Mutating a minibinder against a Flavobacterium protein

The target was a large polyvalent protein associated domain-containing protein from Flavobacterium.

Target sequence: MAYITTEAVKEMRNQLKQLYPLKQGWKFSVTREHYSSVRCCILQAPIELRQDANKEYESVNHFWLESHYKDFPAIQEVLKKVAGVLNQDNYNNSDLMTDYHDVGHYITLKVGDWDKPFTIKA

Starting minibinder: SRLIRELRDLEENFREVLRDASPEEKEQARIAFMAQLRQLMHQYGGFGDPEAQALFERLMREAEEQQ

The two are predicted to dock like this:
């Protein structure tokens, strides 16, 4: 059964703030959902993180991150570091071919959020 | 609803990955997409919501047709 503690989520939040400090224009929302998931939204950055700047937010598929951002290597580098923090101490022993699921915790990663548009602060 | 938004966002991500994917990558992405759809339904209790169930079933059917 997937599960994550609020203490683990707080540690992830602190690590992201150390990697990408507010003084350099970065803001994050990192919360636990449904006891099983961490939701991370990058609300503000000094650089563009959206593939389409006309969107208020974009979802990041961390399973396909390298393919999803194949043509955006600078964005990919940032998102890989963020996803790496969210995946620390995680595991996935699932077998998609047999529908066997054994996951430490689930991850949602976004640039912005539905109700909190992404902004740039250089 | 948040679940409907997450299902739609996942569909968009899947379509974006497929644009430049090799046949092998497409099959892997299809399997992962179907698993992620089920994960979202479990995470949000979506099997108890007729609108979410209908969308889930349509997305699953469309993914199966990508073979």
């Amino acid at each position: 059964m997937a599960y994550i503690t609020t203490e683990a989520v707080k540690e992830m939040r602190n690590q992201l703030k150390q990697l990408y400090p507010l003084k350099q224009g970065w803001k994050f929302s990192v919360t636990r959902e449904h006891y099983s998931s961490v939701r991370c939204c990058i609300l503000q950055a000094p650089i563009e993180l959206r593939q389409d700047a006309n969107k208020e937010y974009e979802s990041v598929n961390h399973f396909w991150l390298e393919s999803h951002y194949k043509d955006f290597p600078a964005i990919q580098e940032v998102l890989k570091k963020v996803a790496g923090v969210l995946n620390q101490d995680n595991y996935n022993n699932s077998d998609l071919m047999t529908d066997y699921h054994d996951v430490g915790h689930y991850i949602t990663l976004k640039v912005g959020d539905w109700d909190k548009p992404f902004t740039i602060k250089a | 609803s948040r679940l409907i938004r997450e299902l739609r966002d996942l569909e968009e991500n899947f379509r974006e990955v497929l644009r430049d994917a090799s046949p092998e990558e497409k099959e892997q992405a299809r399997i992962a997409f179907m698993a992620q759809l089920r994960q979202l339904m479990h995470q949000y209790g979506g099997f108890g919501d007729p609108e979410a169930q209908a969308l889930f079933e349509r997305l699953m059917r469309e993914a199966e047709e990508q073979q």

All structures here were modeled, and every effect on binding is a prediction drawn from them, not a measurement.

The first design carried V17I in the binder's first helix, and it ranked about level with the starting sequence, our initial reference. Valine lay against the target's W64, and the slightly longer isoleucine reached H68 as well. Other contacts came and went, including the loss of a hydrogen bond from binder E16 to that same histidine. The trade brought no net gain, and valine stayed.

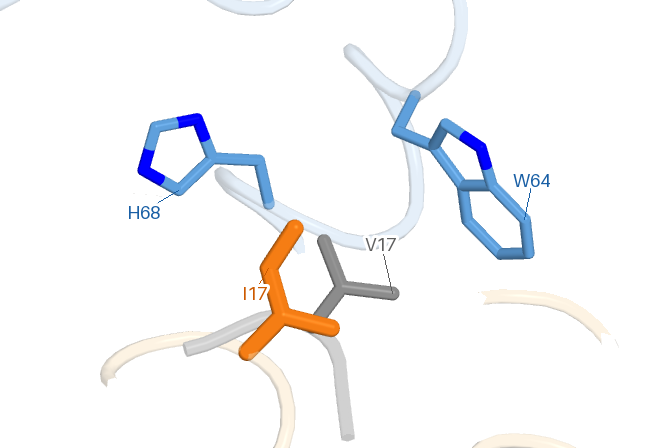
V17I beside target W64 and H68, with the old side chain in gray, the new one in orange and target residues in blue. Here and below, any dashes link polar atoms that lie close in one sampled model; the text counts only contacts that most of the models share.

With A35M, in the second helix, predicted binding was essentially unchanged. Alanine had touched the target's L96, whereas methionine leaned on F63 and left L96 to the binder's M34. A flexible, nonpolar side chain suits such neighbors, but here it showed no advantage and was not kept.

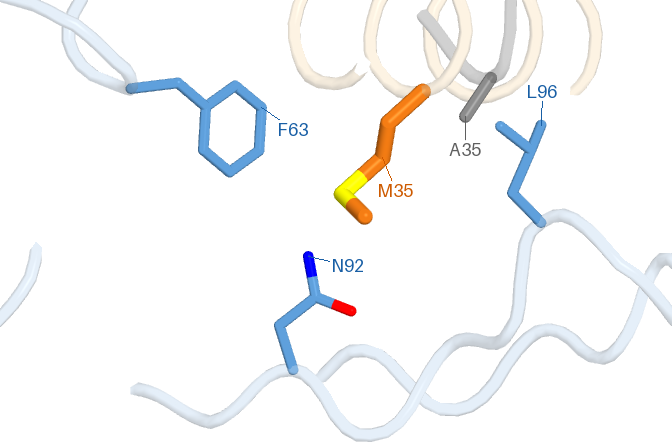
A35M with target F63, N92 and L96.

E6K was strongly disfavored by the calculation. This first-helix glutamate had formed salt bridges with the target's R39 and K110, and with lysine the model could no longer place the binder reliably. Putting a positive charge next to those basic side chains probably turned attraction into repulsion.

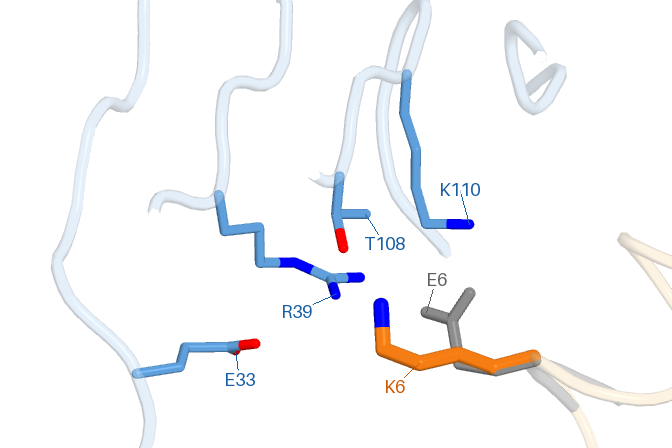
E6K laid onto the earlier design's pose, with target E33, R39, T108 and K110.

E16Y made little difference to the ranking. In the first helix, E16 had a salt bridge to the target's K55 and a hydrogen bond to H68. Tyrosine gave up both and rested against H68, while binder F14 and F33 lost touch with target W64. Contact between the rings may have offset the losses, but the reference kept its glutamate.

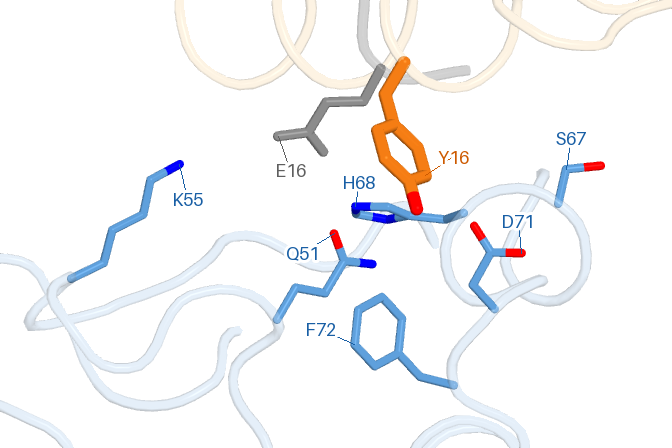
E16Y with target K55, H68 and surrounding residues.

The Q43K design underperformed in silico. Glutamine, in the second helix, had lain against the target's H34 and hydrogen-bonded to S37. Lysine still touched S37, but left H34 for a salt bridge with E33 and a hydrogen bond to T108. The new partners apparently did not make up for glutamine's fit, a reminder that an added salt bridge need not help.

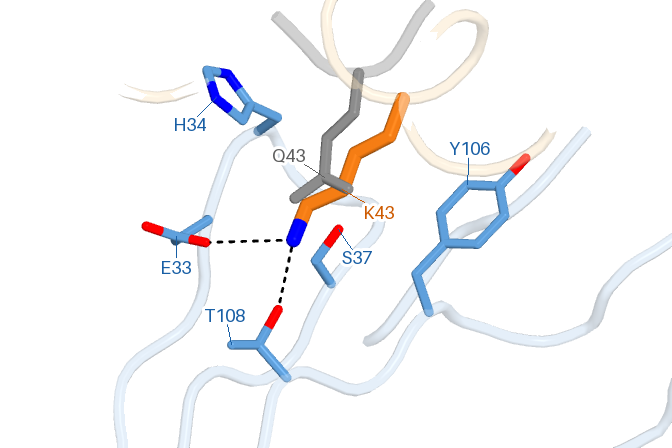
Q43K with target E33, H34, S37, Y106 and T108.

For R38K, predicted binding stayed about the same. This second-helix arginine had a salt bridge to the target's D99, while the shorter lysine only grazed D99 and H101. The bridge therefore seems to have contributed little. The starting sequence remained the reference.

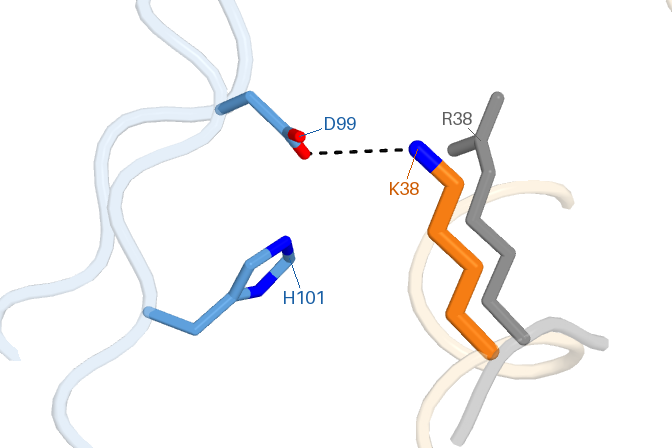
R38K with target D99 and H101.

Q39V outperformed the reference by a wide margin in silico. Both side chains sat against the target's Y106, but valine offers that aromatic ring a compact, nonpolar surface with no amide to satisfy. Changes also appeared on the first helix: binder L10 and N13 came against target W64, and N13 hydrogen-bonded to it, although binder D9 lost its hydrogen bond to target S59. The smaller residue may have let the whole binder settle more snugly. This design became the reference.

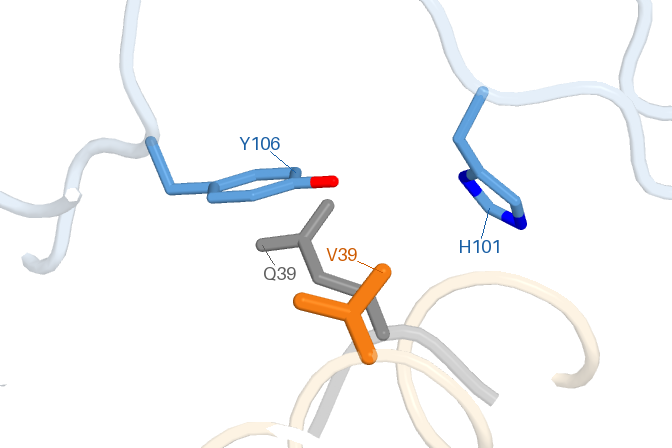
Q39V with target H101 and Y106.

Adding E25Q made the design rank far worse. The second-helix glutamate had only brushed the target's S67, and glutamine had no lasting partner on the target, so the local contacts do not explain the size of the drop. Farther away, binder L10 and N13 lost their hold on target W64, which suggests an indirect effect on how the helices sat.

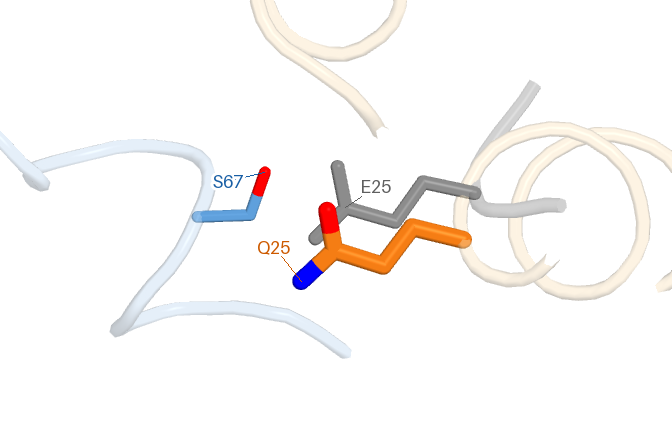
E25Q with target S67.

Under Q36M, predicted binding was sharply reduced. Q36, on the second helix, had hydrogen-bonded to the target's N61, and the methionine design yielded no trustworthy arrangement of the complex. Methionine is similar in size but lacks the amide, so this spot probably needs a polar partner despite the aromatic residues nearby.

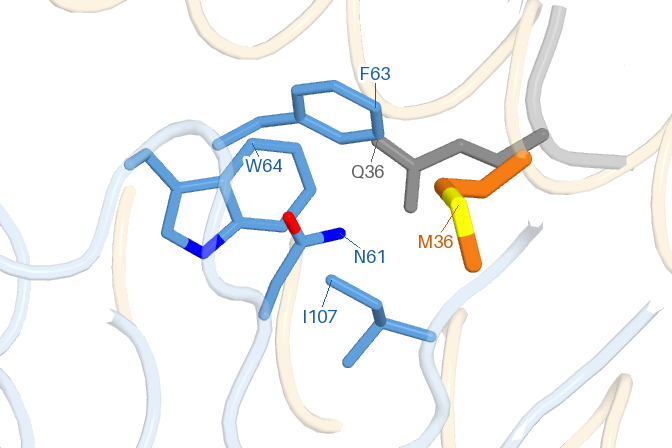
Q36M with target N61, F63, W64 and I107.

F33N was far inferior by the score. The phenylalanine, also on the second helix, had pressed against the target's W64, and with asparagine the binder's placement became uncertain. A small polar side chain is a poor substitute for a ring beside tryptophan, and it may also have weakened the packing between the binder's own helices.

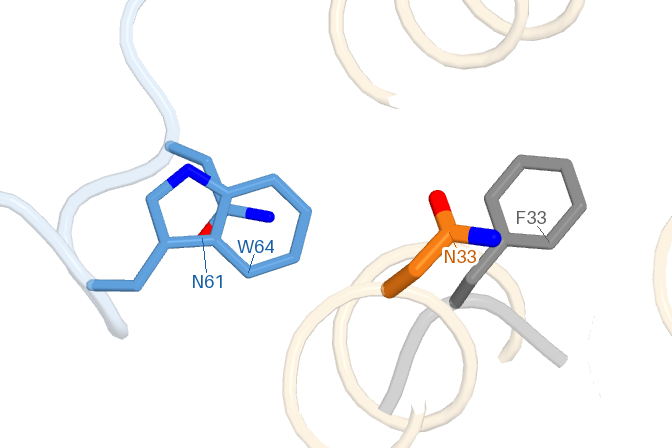
F33N with target N61 and W64.

The calculation heavily disfavored Q43A. In the reference, Q43 lay along the target's H34, shared a backbone hydrogen bond with it and hydrogen-bonded to S37. The alanine design had no dependable docked structure. A methyl group can neither cover the histidine as glutamine did nor bond to the serine, so the mutation likely removed an anchor.

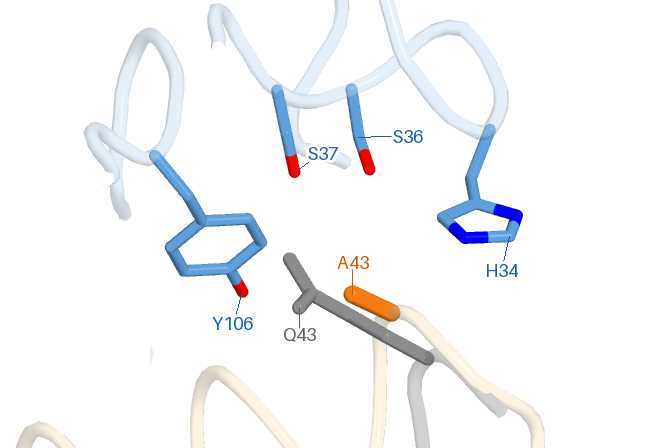
Q43A with target H34, S36, S37 and Y106.

E16S ranked much worse than the reference. The short serine lost glutamate's salt bridge to target K55 and hydrogen bond to H68, barely reaching the histidine, and binder L10 and N13 came away from target W64. Tyrosine had given up the same bonds at no clear cost, so its bulk may have compensated where serine could not. It had, however, been tried before Q39V.

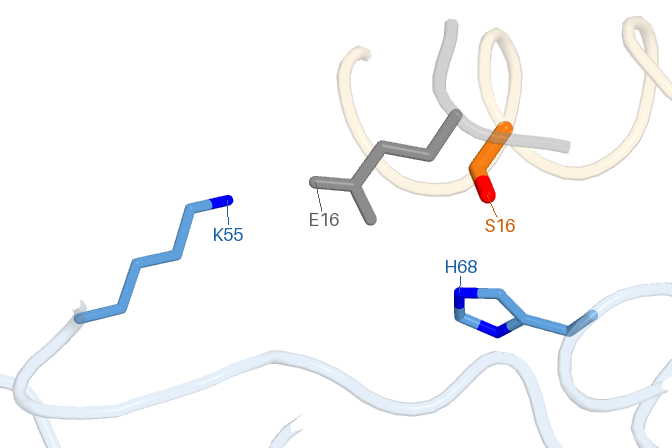
E16S with target K55 and H68.

A35M was tried again, now alongside V39, and predicted binding was improved. This time methionine kept alanine's contact with the target's L96 while also reaching F63. Binder I31 lost contact with target M97, and binder R38 with target D99, but spanning the hydrophobic pair seems to have been worth more. V39, a helical turn away, may have made that fit possible, and a mutation that was neutral in one background helped in another. A35M/Q39V became the reference.

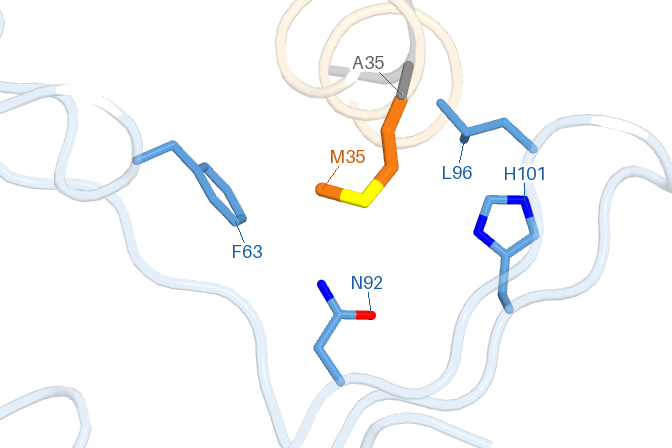
A35M with target F63, N92, L96 and H101.

On this background, Q36M underperformed badly in silico. Glutamine had been touching the target's F63 as well as hydrogen-bonding to N61, and its replacement again left the model unsure where the binder belonged. The repeat strengthened the inference that nonpolar bulk cannot stand in for this amide.

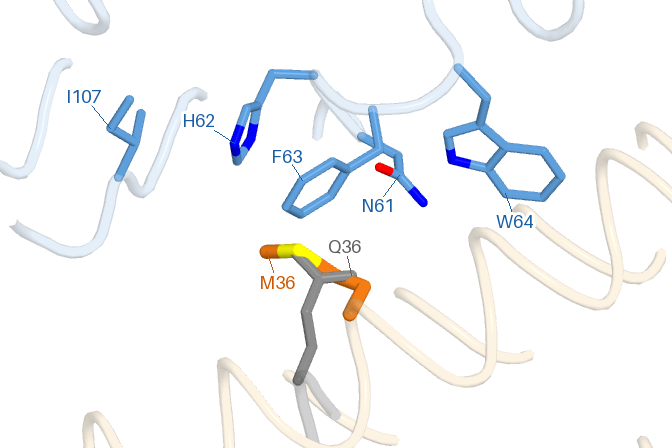
Q36M with target N61, H62, F63, W64 and I107.

Q28E greatly reduced predicted binding. Neither glutamine nor glutamate at this second-helix position made a persistent contact with the target, so the contacts offer no explanation. The added negative charge might have acted at a distance or within the binder, but that is conjecture.

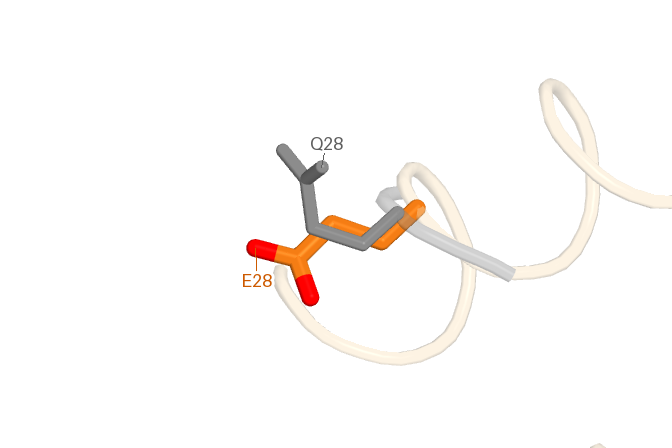
Q28E, with no target residue close enough to be drawn.

The E16R design ranked far below the reference. Arginine lay against the target's H68 but lost the hydrogen bond to it and the salt bridge to K55, whose positive charge it may have repelled. The binder shifted, with its L10 and N13 leaving target W64 and its E25 arriving there. Since serine had also fared poorly and tyrosine had been tolerated earlier, neither length nor charge alone accounts for this position.

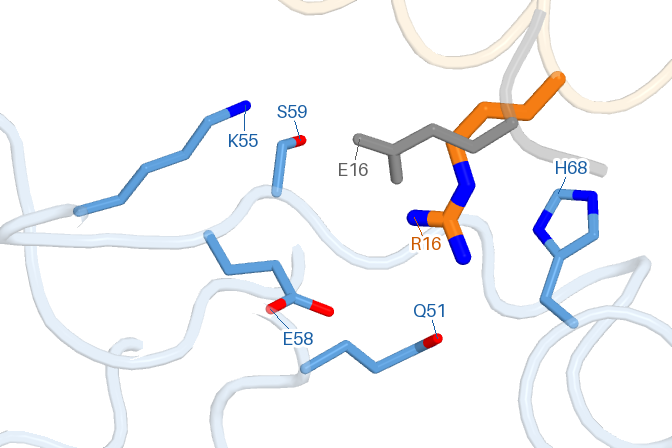
E16R with target K55, H68 and surrounding residues.

By the score, Q43M was markedly inferior. Glutamine had hydrogen-bonded to the target's S36 and S37 and to H34 through a backbone bond, while also lying against H34. Methionine kept none of these bonds and rested on S37 and Y106 instead, and binder L10 and N13 no longer nestled against target W64. Taken with lysine and alanine, this suggested that the site depends on glutamine's particular combination of reach and hydrogen bonding.

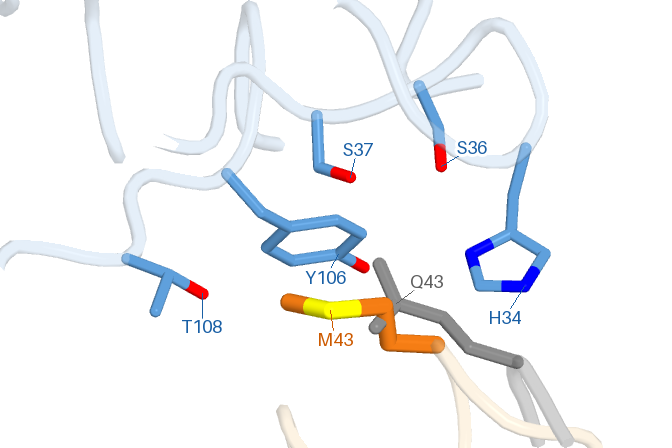
Q43M with target H34, S36, S37, Y106 and T108.

The best design overall was A35M/Q39V, which ranked far better than the starting minibinder and had a confidently modeled interface.

Final sequence: SRLIRELRDLEENFREVLRDASPEEKEQARIAFMMQLRVLMHQYGGFGDPEAQALFERLMREAEEQQ

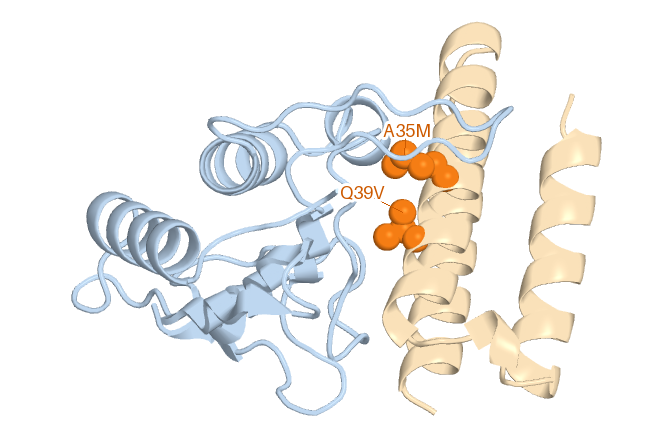
The whole final complex, with the target in pale blue, the binder in pale orange and the side chains that differ from the start as orange spheres.

For this target, the predictions favored a largely nonpolar center bordered by specific polar contacts. The target's W64 was surrounded by binder L10, N13, F14, V17, A29, A32 and F33. Of these, position 33 did much better as an aromatic than as a small polar residue, and position 17 accepted valine or isoleucine. Loss of the L10 and N13 contacts with W64 accompanied several large drops. Along the second helix, the calculation preferred a compact hydrophobic side chain at 39 against target Y106 and, with that in place, methionine at 35 across target F63 and L96.

Among the polar positions, the predictions favored an acid at binder position 6 facing target R39 and K110, glutamine at 36 for target N61, and glutamine at 43 for target H34, S36 and S37. Glutamate at 16, paired with target K55 and H68, was the safest choice once V39 was present, while the salt bridge from binder R38 appeared dispensable. The changes to avoid, by these calculations, were a positive charge at 6, serine or arginine at 16, and swapping the amides at 36 and 43 for nonpolar groups or, at 43, for lysine. They also favored leaving binder E25 and Q28 alone, even though those residues made little or no contact with the target.